Engineer: A phenylalanine lies among the strands of this site, on the secretion system C-terminal sorting domain-containing protein of Flavobacterium psychrotolerans.

The target is: MGSACKAHTEDLSNNTFIQGHVNFYPNPTFSKINIDLGNQSNFIGSKIKVTNILGQEIYNSMISQQIIEIPLSSIATRGLYFISLINGENKVITTKKIFLN

The starting nanobody, numbered sequentially along its chain, is: QVQLVESGGGVVQPGRSLRLSCAASGSTSSIDAMGWYRQAPGKQRELVASIDTDDDRTNYADSVKGRFTISRDNSKNTMYLQMNSLKPEDTAVYYCYAVSLYDDGYDYDGYEVYWGQGTQVTVSS

Predicted complex (target, then binder):
């Protein structure tokens, strides 16, 4: 693990401490979305889930690297989607709305 | 804890216009997106239009682009869908929706989707 994500004096509320450092781009997108987890190595055992507005899961992948690329246009149609980052304890760390054009 | 009430549906002739309204109440400051889906008999619910409440970005289905316009009145917590040049293919139940995102690590999904009850739009001669 090494040092904490922020300052050593910062309170690390482990279930949600990284949500402000995850970047999703481009949004909206015509094809792919990139998820940049920042310089955080504690995502081992975590996964990405993509869900449509009707609640159907359309994509699931284990996290193995800092930047994940999801080919949304290959697996989904135009619309609103939710991408959730889920840690190794099956808790949702963050969810973002993404528009596929 | 968001309640959505649609209004403005009805029966119209092809080429005419309708304006749908969706009034939101409850925890409306938590809404991160709103929009409209529609469902014709025997078909899946499909996107019509959406609006992001953070930056007012809009998205439209190809079938309605240029004919339909989504908008919001911030002071009334009300979203509108102006539907011009209506076609028989636009006949459907129109549902407004609202989305709230949660980002504090609960054991359930990180979002909530609220749906209205739907309003019927019928385009026929």

Analyst: That is target F82, covered by V99, L101, Y111 and V113 of the binder's CDR3. Binder D52 and D54 form salt bridges with target K97, as binder D62 does with target R78. All structures and binding effects here are computed predictions, not laboratory measurements.

Engineer: Might the Y97->W variant, in CDR3, be expected to bind more poorly?

Analyst: No; predicted binding is similar. Either ring rests on target I53 and L80. Binder D103 gains contact with target T94, while binder D32 loses its backbone hydrogen bond to target K97. The starting design remains the incumbent, our best so far.

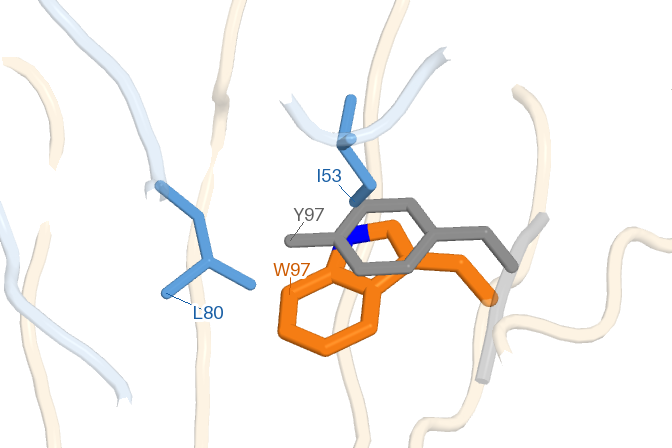
Y97->W beside target I53 and L80, with the old side chain gray, the new one orange and target residues blue. These views use one predicted model apiece and draw its polar contacts as dashes; the description keeps to bonds found in a majority of the models.

Engineer: Will S50->N, in CDR2, let the binder engage the target more strongly?

Analyst: No, about as strongly in the model. Serine only grazes target F99, whereas asparagine sits against it, and binder W115 reaches target L54. The added contact brings no clear benefit, so the incumbent stays.

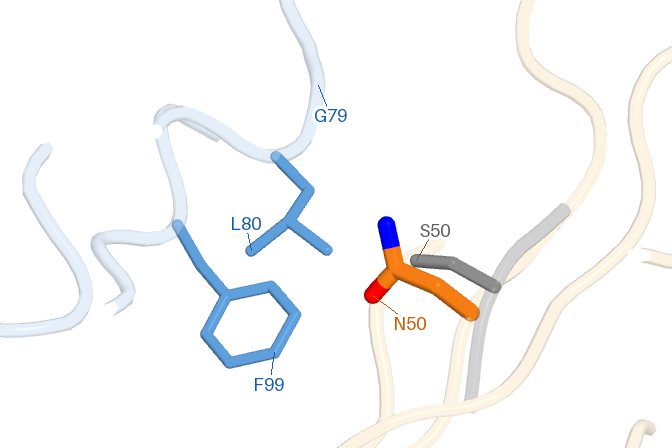
S50->N with target G79, L80 and F99.

Engineer: If D103->N + Y111->L were made in CDR3, would binding suffer?

Analyst: Yes, binding is predicted to suffer, and the pair is dropped. In the incumbent, D103 has a backbone hydrogen bond to target Q19, and Y111 covers target T51, F82 and T95. The variant cannot be placed reliably. Losing the ring may matter, but neither replacement is isolated.

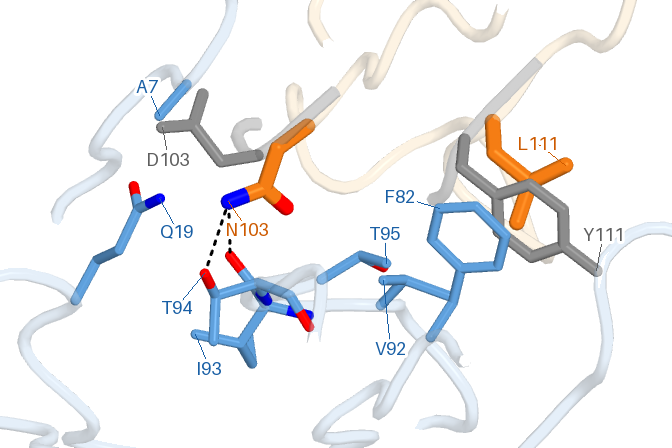
D103->N + Y111->L with target residues including Q19, F82 and T95.

Engineer: Might Y111->F be expected to weaken binding?

Analyst: No; similar binding is expected. Phenylalanine keeps the contacts with target T51, F82 and T95, which suggests that the tyrosine hydroxyl adds little. The incumbent is unchanged.

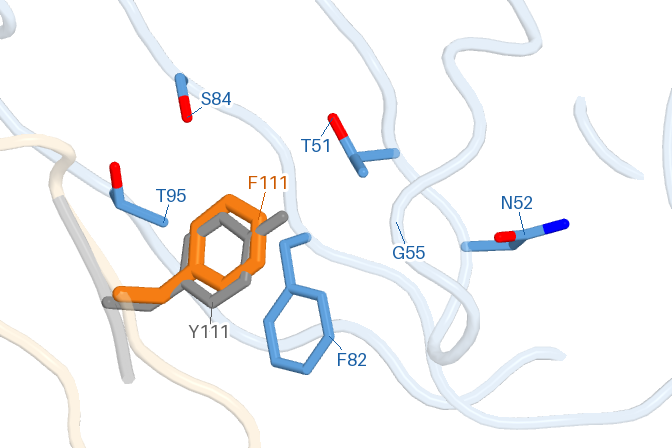
Y111->F with target residues including T51, F82 and T95.

Engineer: Will G105->L + D107->S, in CDR3, give a stronger hold?

Analyst: No, the computed hold is about the same. The main-chain hydrogen bond from G105 to target V92 gives way to a glancing touch, and serine loses D107's salt bridge with target K91. Binder R45 meanwhile meets target L54. The lost links seem dispensable or compensated, and the incumbent stands.

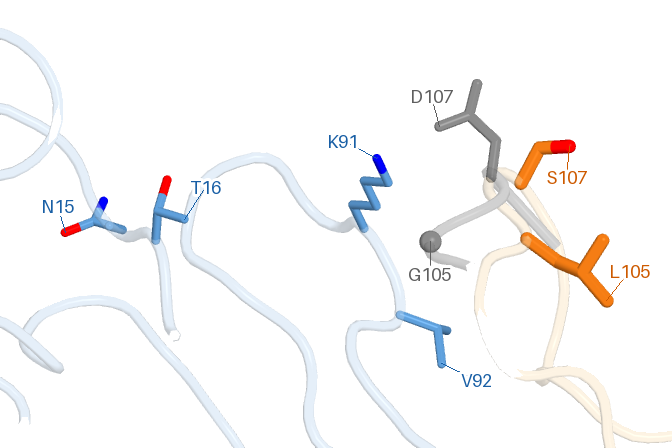
G105->L + D107->S near target N15, T16, K91 and V92.

Engineer: If D32->S were made in CDR1, would binding suffer?

Analyst: No, it is predicted to hold steady. Aspartate's hydrogen bond to target K97 involves backbone, and serine both hydrogen-bonds to that lysine and leans on it, so the charge looks unnecessary here. Binder W115 also gains target L54. The replacement is not kept.

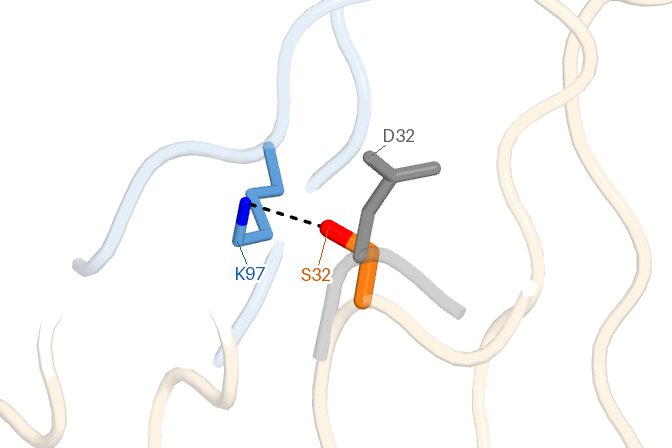
D32->S beside target K97.

Engineer: Might the D103->Q variant bind more poorly?

Analyst: No; modelled binding is similar. Glutamine gives up the bond to target Q19 without finding a lasting partner, and binder D32 loses its bond to target K97. Neither link appears essential, and the incumbent remains.

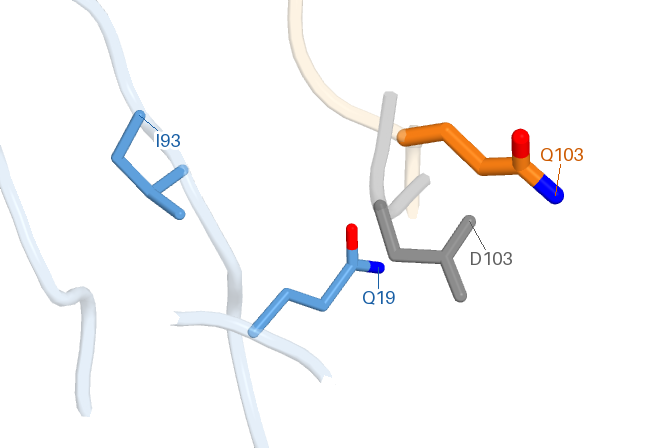
D103->Q with target Q19 and I93.

Engineer: Will R57->K, in CDR2, let the binder engage more strongly?

Analyst: No, about as strongly, by prediction. Arginine lies against target P28, while lysine keeps the charge but makes no stable contact. The salt bridge from binder D107 to target K91 also goes, at little apparent cost. The incumbent keeps R57.

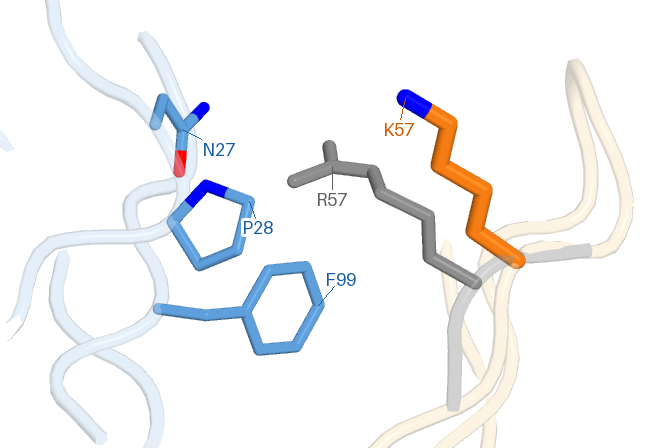
R57->K near target N27, P28 and F99.

Engineer: If S50->N + D55->N were made in CDR2, would binding suffer?

Analyst: No, predicted binding actually improves, and this becomes the incumbent. N50 again settles against target F99, while position 55 has no steady contact before or after. Binder N59 and W115 gain target R78 and L54 respectively; binder Y97 and D107 lose target L80 and K91. Since S50->N alone is neutral, removing the charge at 55 seems to matter, alone or in combination, though the contacts do not show why.

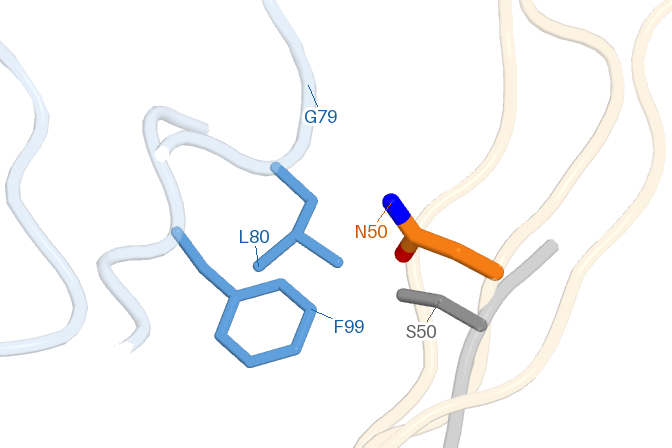
S50->N shown with target G79, L80 and F99.

Engineer: Might L101->F + Y106->R, in CDR3, be expected to bind more poorly?

Analyst: Yes, poorer binding is expected. Phenylalanine keeps leucine's contacts with target F82 and K97 and adds T95, but the binder shifts position. Neither residue at 106 holds the target steadily. The ring may be too bulky, or the new charge unfavorable. Both are left behind.

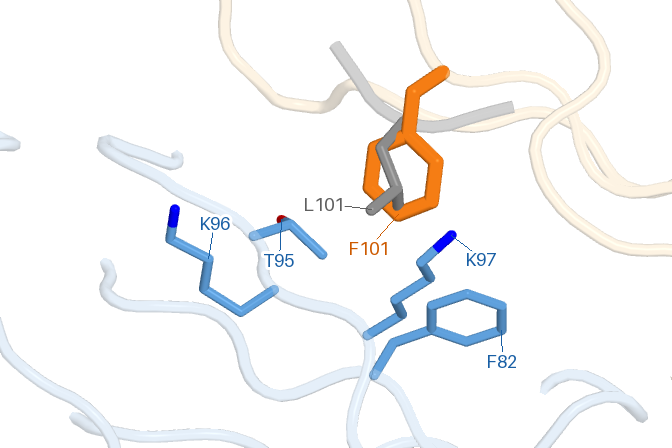
L101->F with target F82, T95, K96 and K97.

Engineer: Will Y97->W + Y111->W let the binder engage more strongly?

Analyst: Yes, more strongly in the model, making this the new incumbent. W97 keeps target I53 and recovers L80, while W111 covers target T51, F82 and T95 as tyrosine does. Binder V99 adds target I53 and L80, and binder N59 closes against target N101. Broader rings plausibly fill this largely nonpolar face better. Y97->W alone is neutral in the starting design, but the background differs, so the credit stays with the pair.

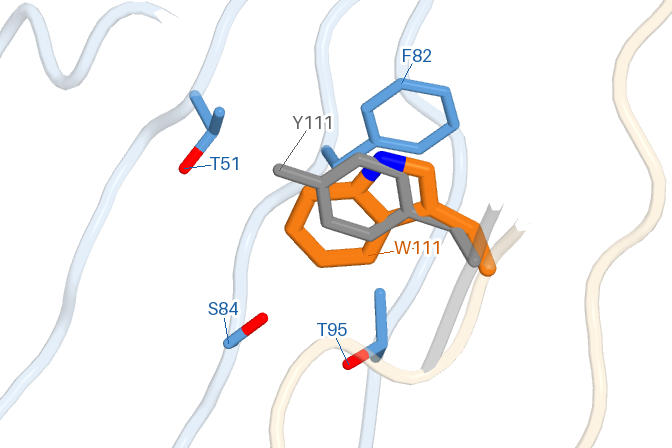
Y111->W with target T51, F82, S84 and T95.

Engineer: If N59->S were made in CDR2, would binding suffer?

Analyst: Yes, predicted binding suffers badly. Asparagine both hydrogen-bonds to target N101 and nestles against it. Serine bonds to N101 and the backbone of target L100, but the packing goes and the binder moves. Binder L47, V99 and V113 lose target R78, L80 and I53 respectively, despite new contacts elsewhere. The shorter side chain may satisfy its bonds only by pulling the interface out of alignment. N59 stays.

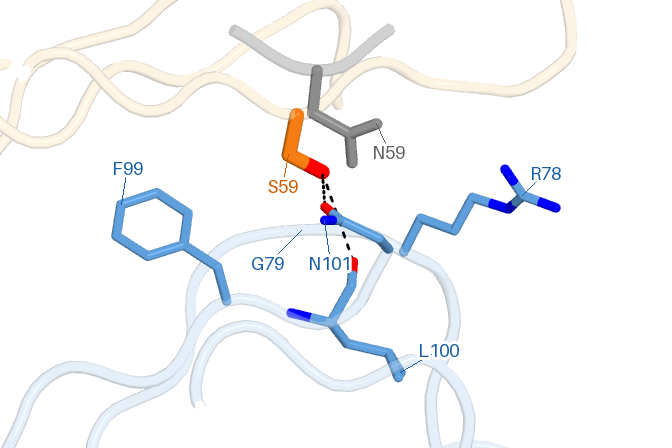
N59->S with target residues including R78, L100 and N101.

Engineer: Might the D109->N variant, in CDR3, bind more poorly?

Analyst: No; it is expected to bind better, and it becomes the incumbent. The aspartate only brushes target V92 and T95, whereas asparagine rests on V92, and binder D107 gains a hydrogen bond to target T94. A neutral amide probably sits more easily beside valine than a charged carboxylate does.

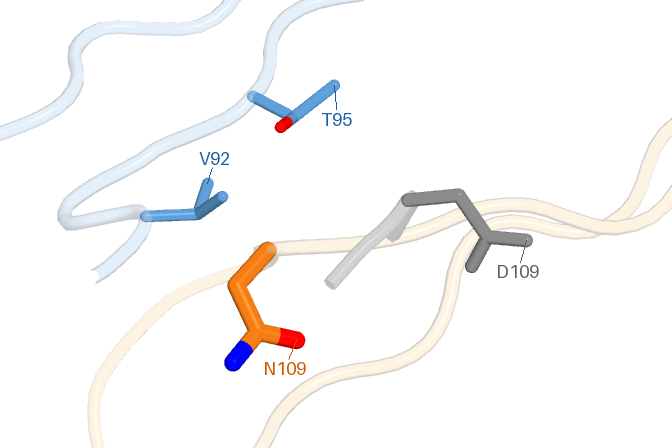
D109->N near target V92 and T95, with the old binder laid onto the new pose.

Engineer: Will A33->R + N59->D, in CDR1 and CDR2, strengthen engagement?

Analyst: No, predicted engagement is far weaker, with no dependable placement, so the incumbent stays. There, A33 tucks against target F99 and N59 bonds to target N101. Arginine could crowd the former, and aspartate lacks the amide's hydrogen-bond donor, but their effects cannot be separated.

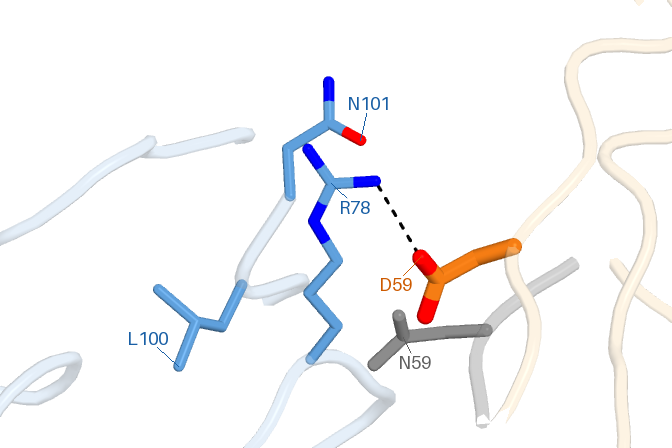
N59->D with target R78, L100 and N101.

Engineer: If N59->R + Y106->H were made, would binding suffer?

Analyst: Yes, a large loss is predicted, and neither is kept. The replacements remove the amide that meets target N101 and a tyrosine that skims target Q19. The new arrangement is uncertain. A long positive side chain near target R78 is a plausible problem, although histidine may contribute.

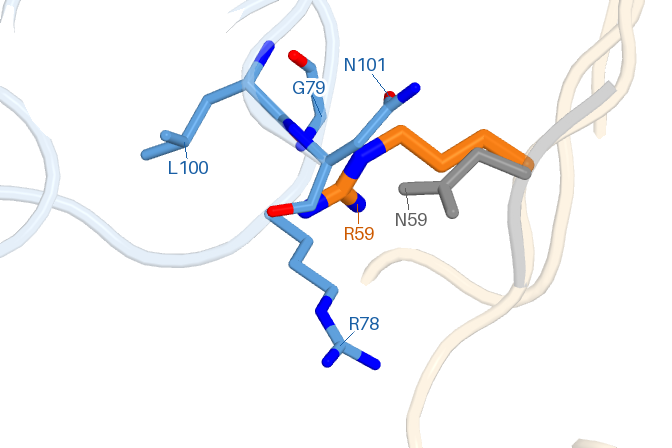
N59->R near target R78, G79, L100 and N101, with the variant laid onto the earlier design's pose.

Engineer: Might Y108->T + V113->Y, in CDR3, be expected to bind more poorly?

Analyst: Yes, much poorer binding is expected, and no trustworthy complex emerges. In the incumbent, which stands, Y108 pairs its backbone with that of target T95, and V113 fits against target I53 and F82. Threonine might disturb the pairing, or tyrosine might overfill valine's space.

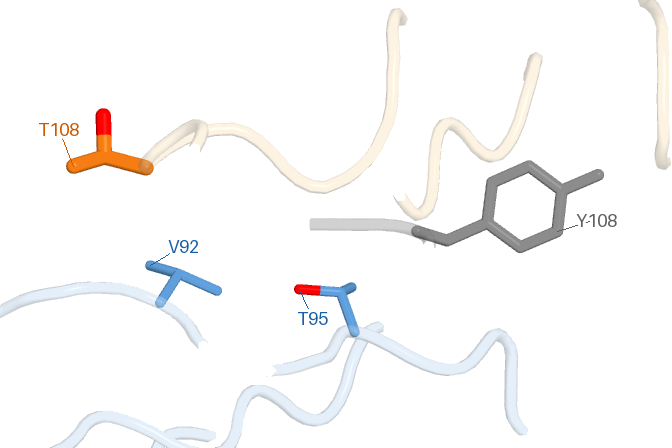
Y108->T near target V92 and T95, with the variant laid onto the earlier design's pose.

Engineer: Will N50->L let the binder engage more strongly?

Analyst: No, far less strongly, by prediction. Leucine keeps target F99 and adds G79, but binder N59 trades its packing against target N101 for a bond to the L100 backbone, and binder D107 loses its bond to target T94. Serine and asparagine are both tolerated, so this spot seems to prefer a compact polar group. N50 is retained.

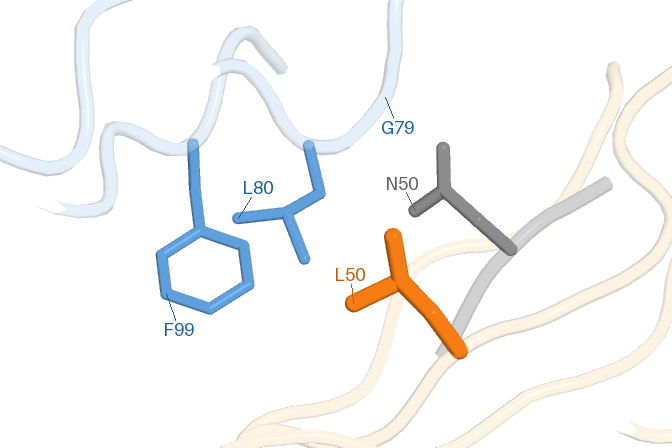
N50->L with target G79, L80 and F99.

Engineer: If N109->R + W111->F were made, would binding suffer?

Analyst: Yes, computed binding suffers, and the incumbent holds. Arginine loses the contact with target V92, and phenylalanine keeps target T51 and F82 but not T95. Either loss could contribute. Phenylalanine does reach T95 in the earlier Y111->F design, so ring size alone does not explain that gap.

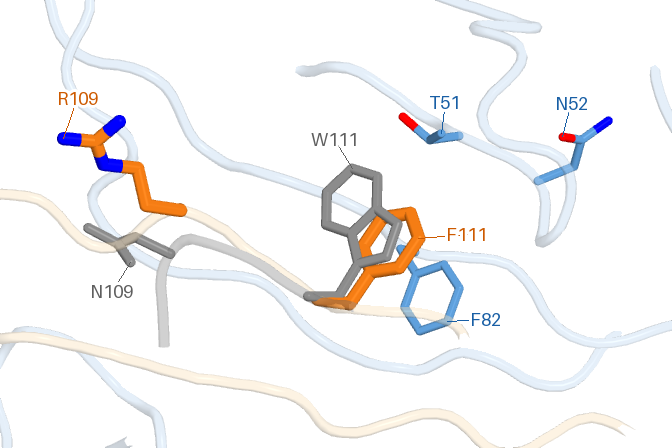
N109->R + W111->F near target T51, N52 and F82, with the old binder laid onto the new pose.

Engineer: Which design is best overall?

Analyst: The one carrying S50->N + D55->N + Y97->W + D109->N + Y111->W. It is predicted to bind far better than the start, with moderate confidence in its interface.

Its sequence is: QVQLVESGGGVVQPGRSLRLSCAASGSTSSIDAMGWYRQAPGKQRELVANIDTDNDRTNYADSVKGRFTISRDNSKNTMYLQMNSLKPEDTAVYYCWAVSLYDDGYDYNGWEVYWGQGTQVTVSS

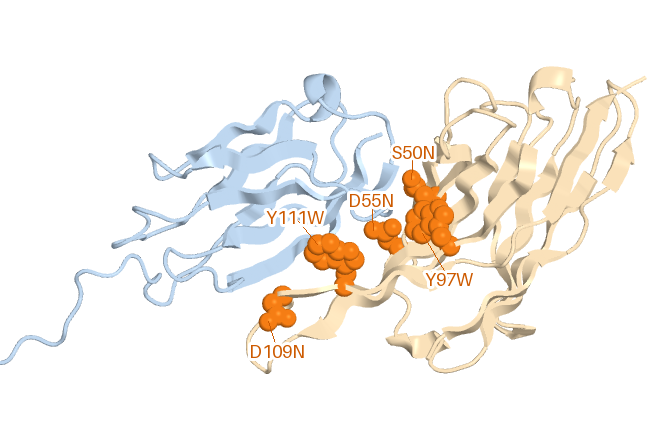
The final complex, with the target pale blue, the binder pale orange and side chains that differ from the start as orange spheres.

Engineer: What does this target want from a binder?

Analyst: The predictions favor nonpolar cover over target T51, I53, L80 and F82, with tryptophans at binder 97 and 111 and the smaller V99, L101 and V113 alongside. They favor a neutral amide at binder 109 beside target V92, a compact polar residue at binder 50 against target F99, and asparagine at binder 59 facing target N101. Neutral N55 accompanies N50, although it has no steady contact. The best design also pairs binder Y108 with the backbone of target T95, binder D52 and D54 with target K97, and binder D62 with target R78, though those acids are never varied.

The predictions disfavor leucine at binder 50 and serine at 59, and every design that replaces N59 fares far worse. Added bulk at 33, 101 or 113, arginine at 109 and a nonaromatic residue at 111 also look risky, though that evidence comes only from paired replacements.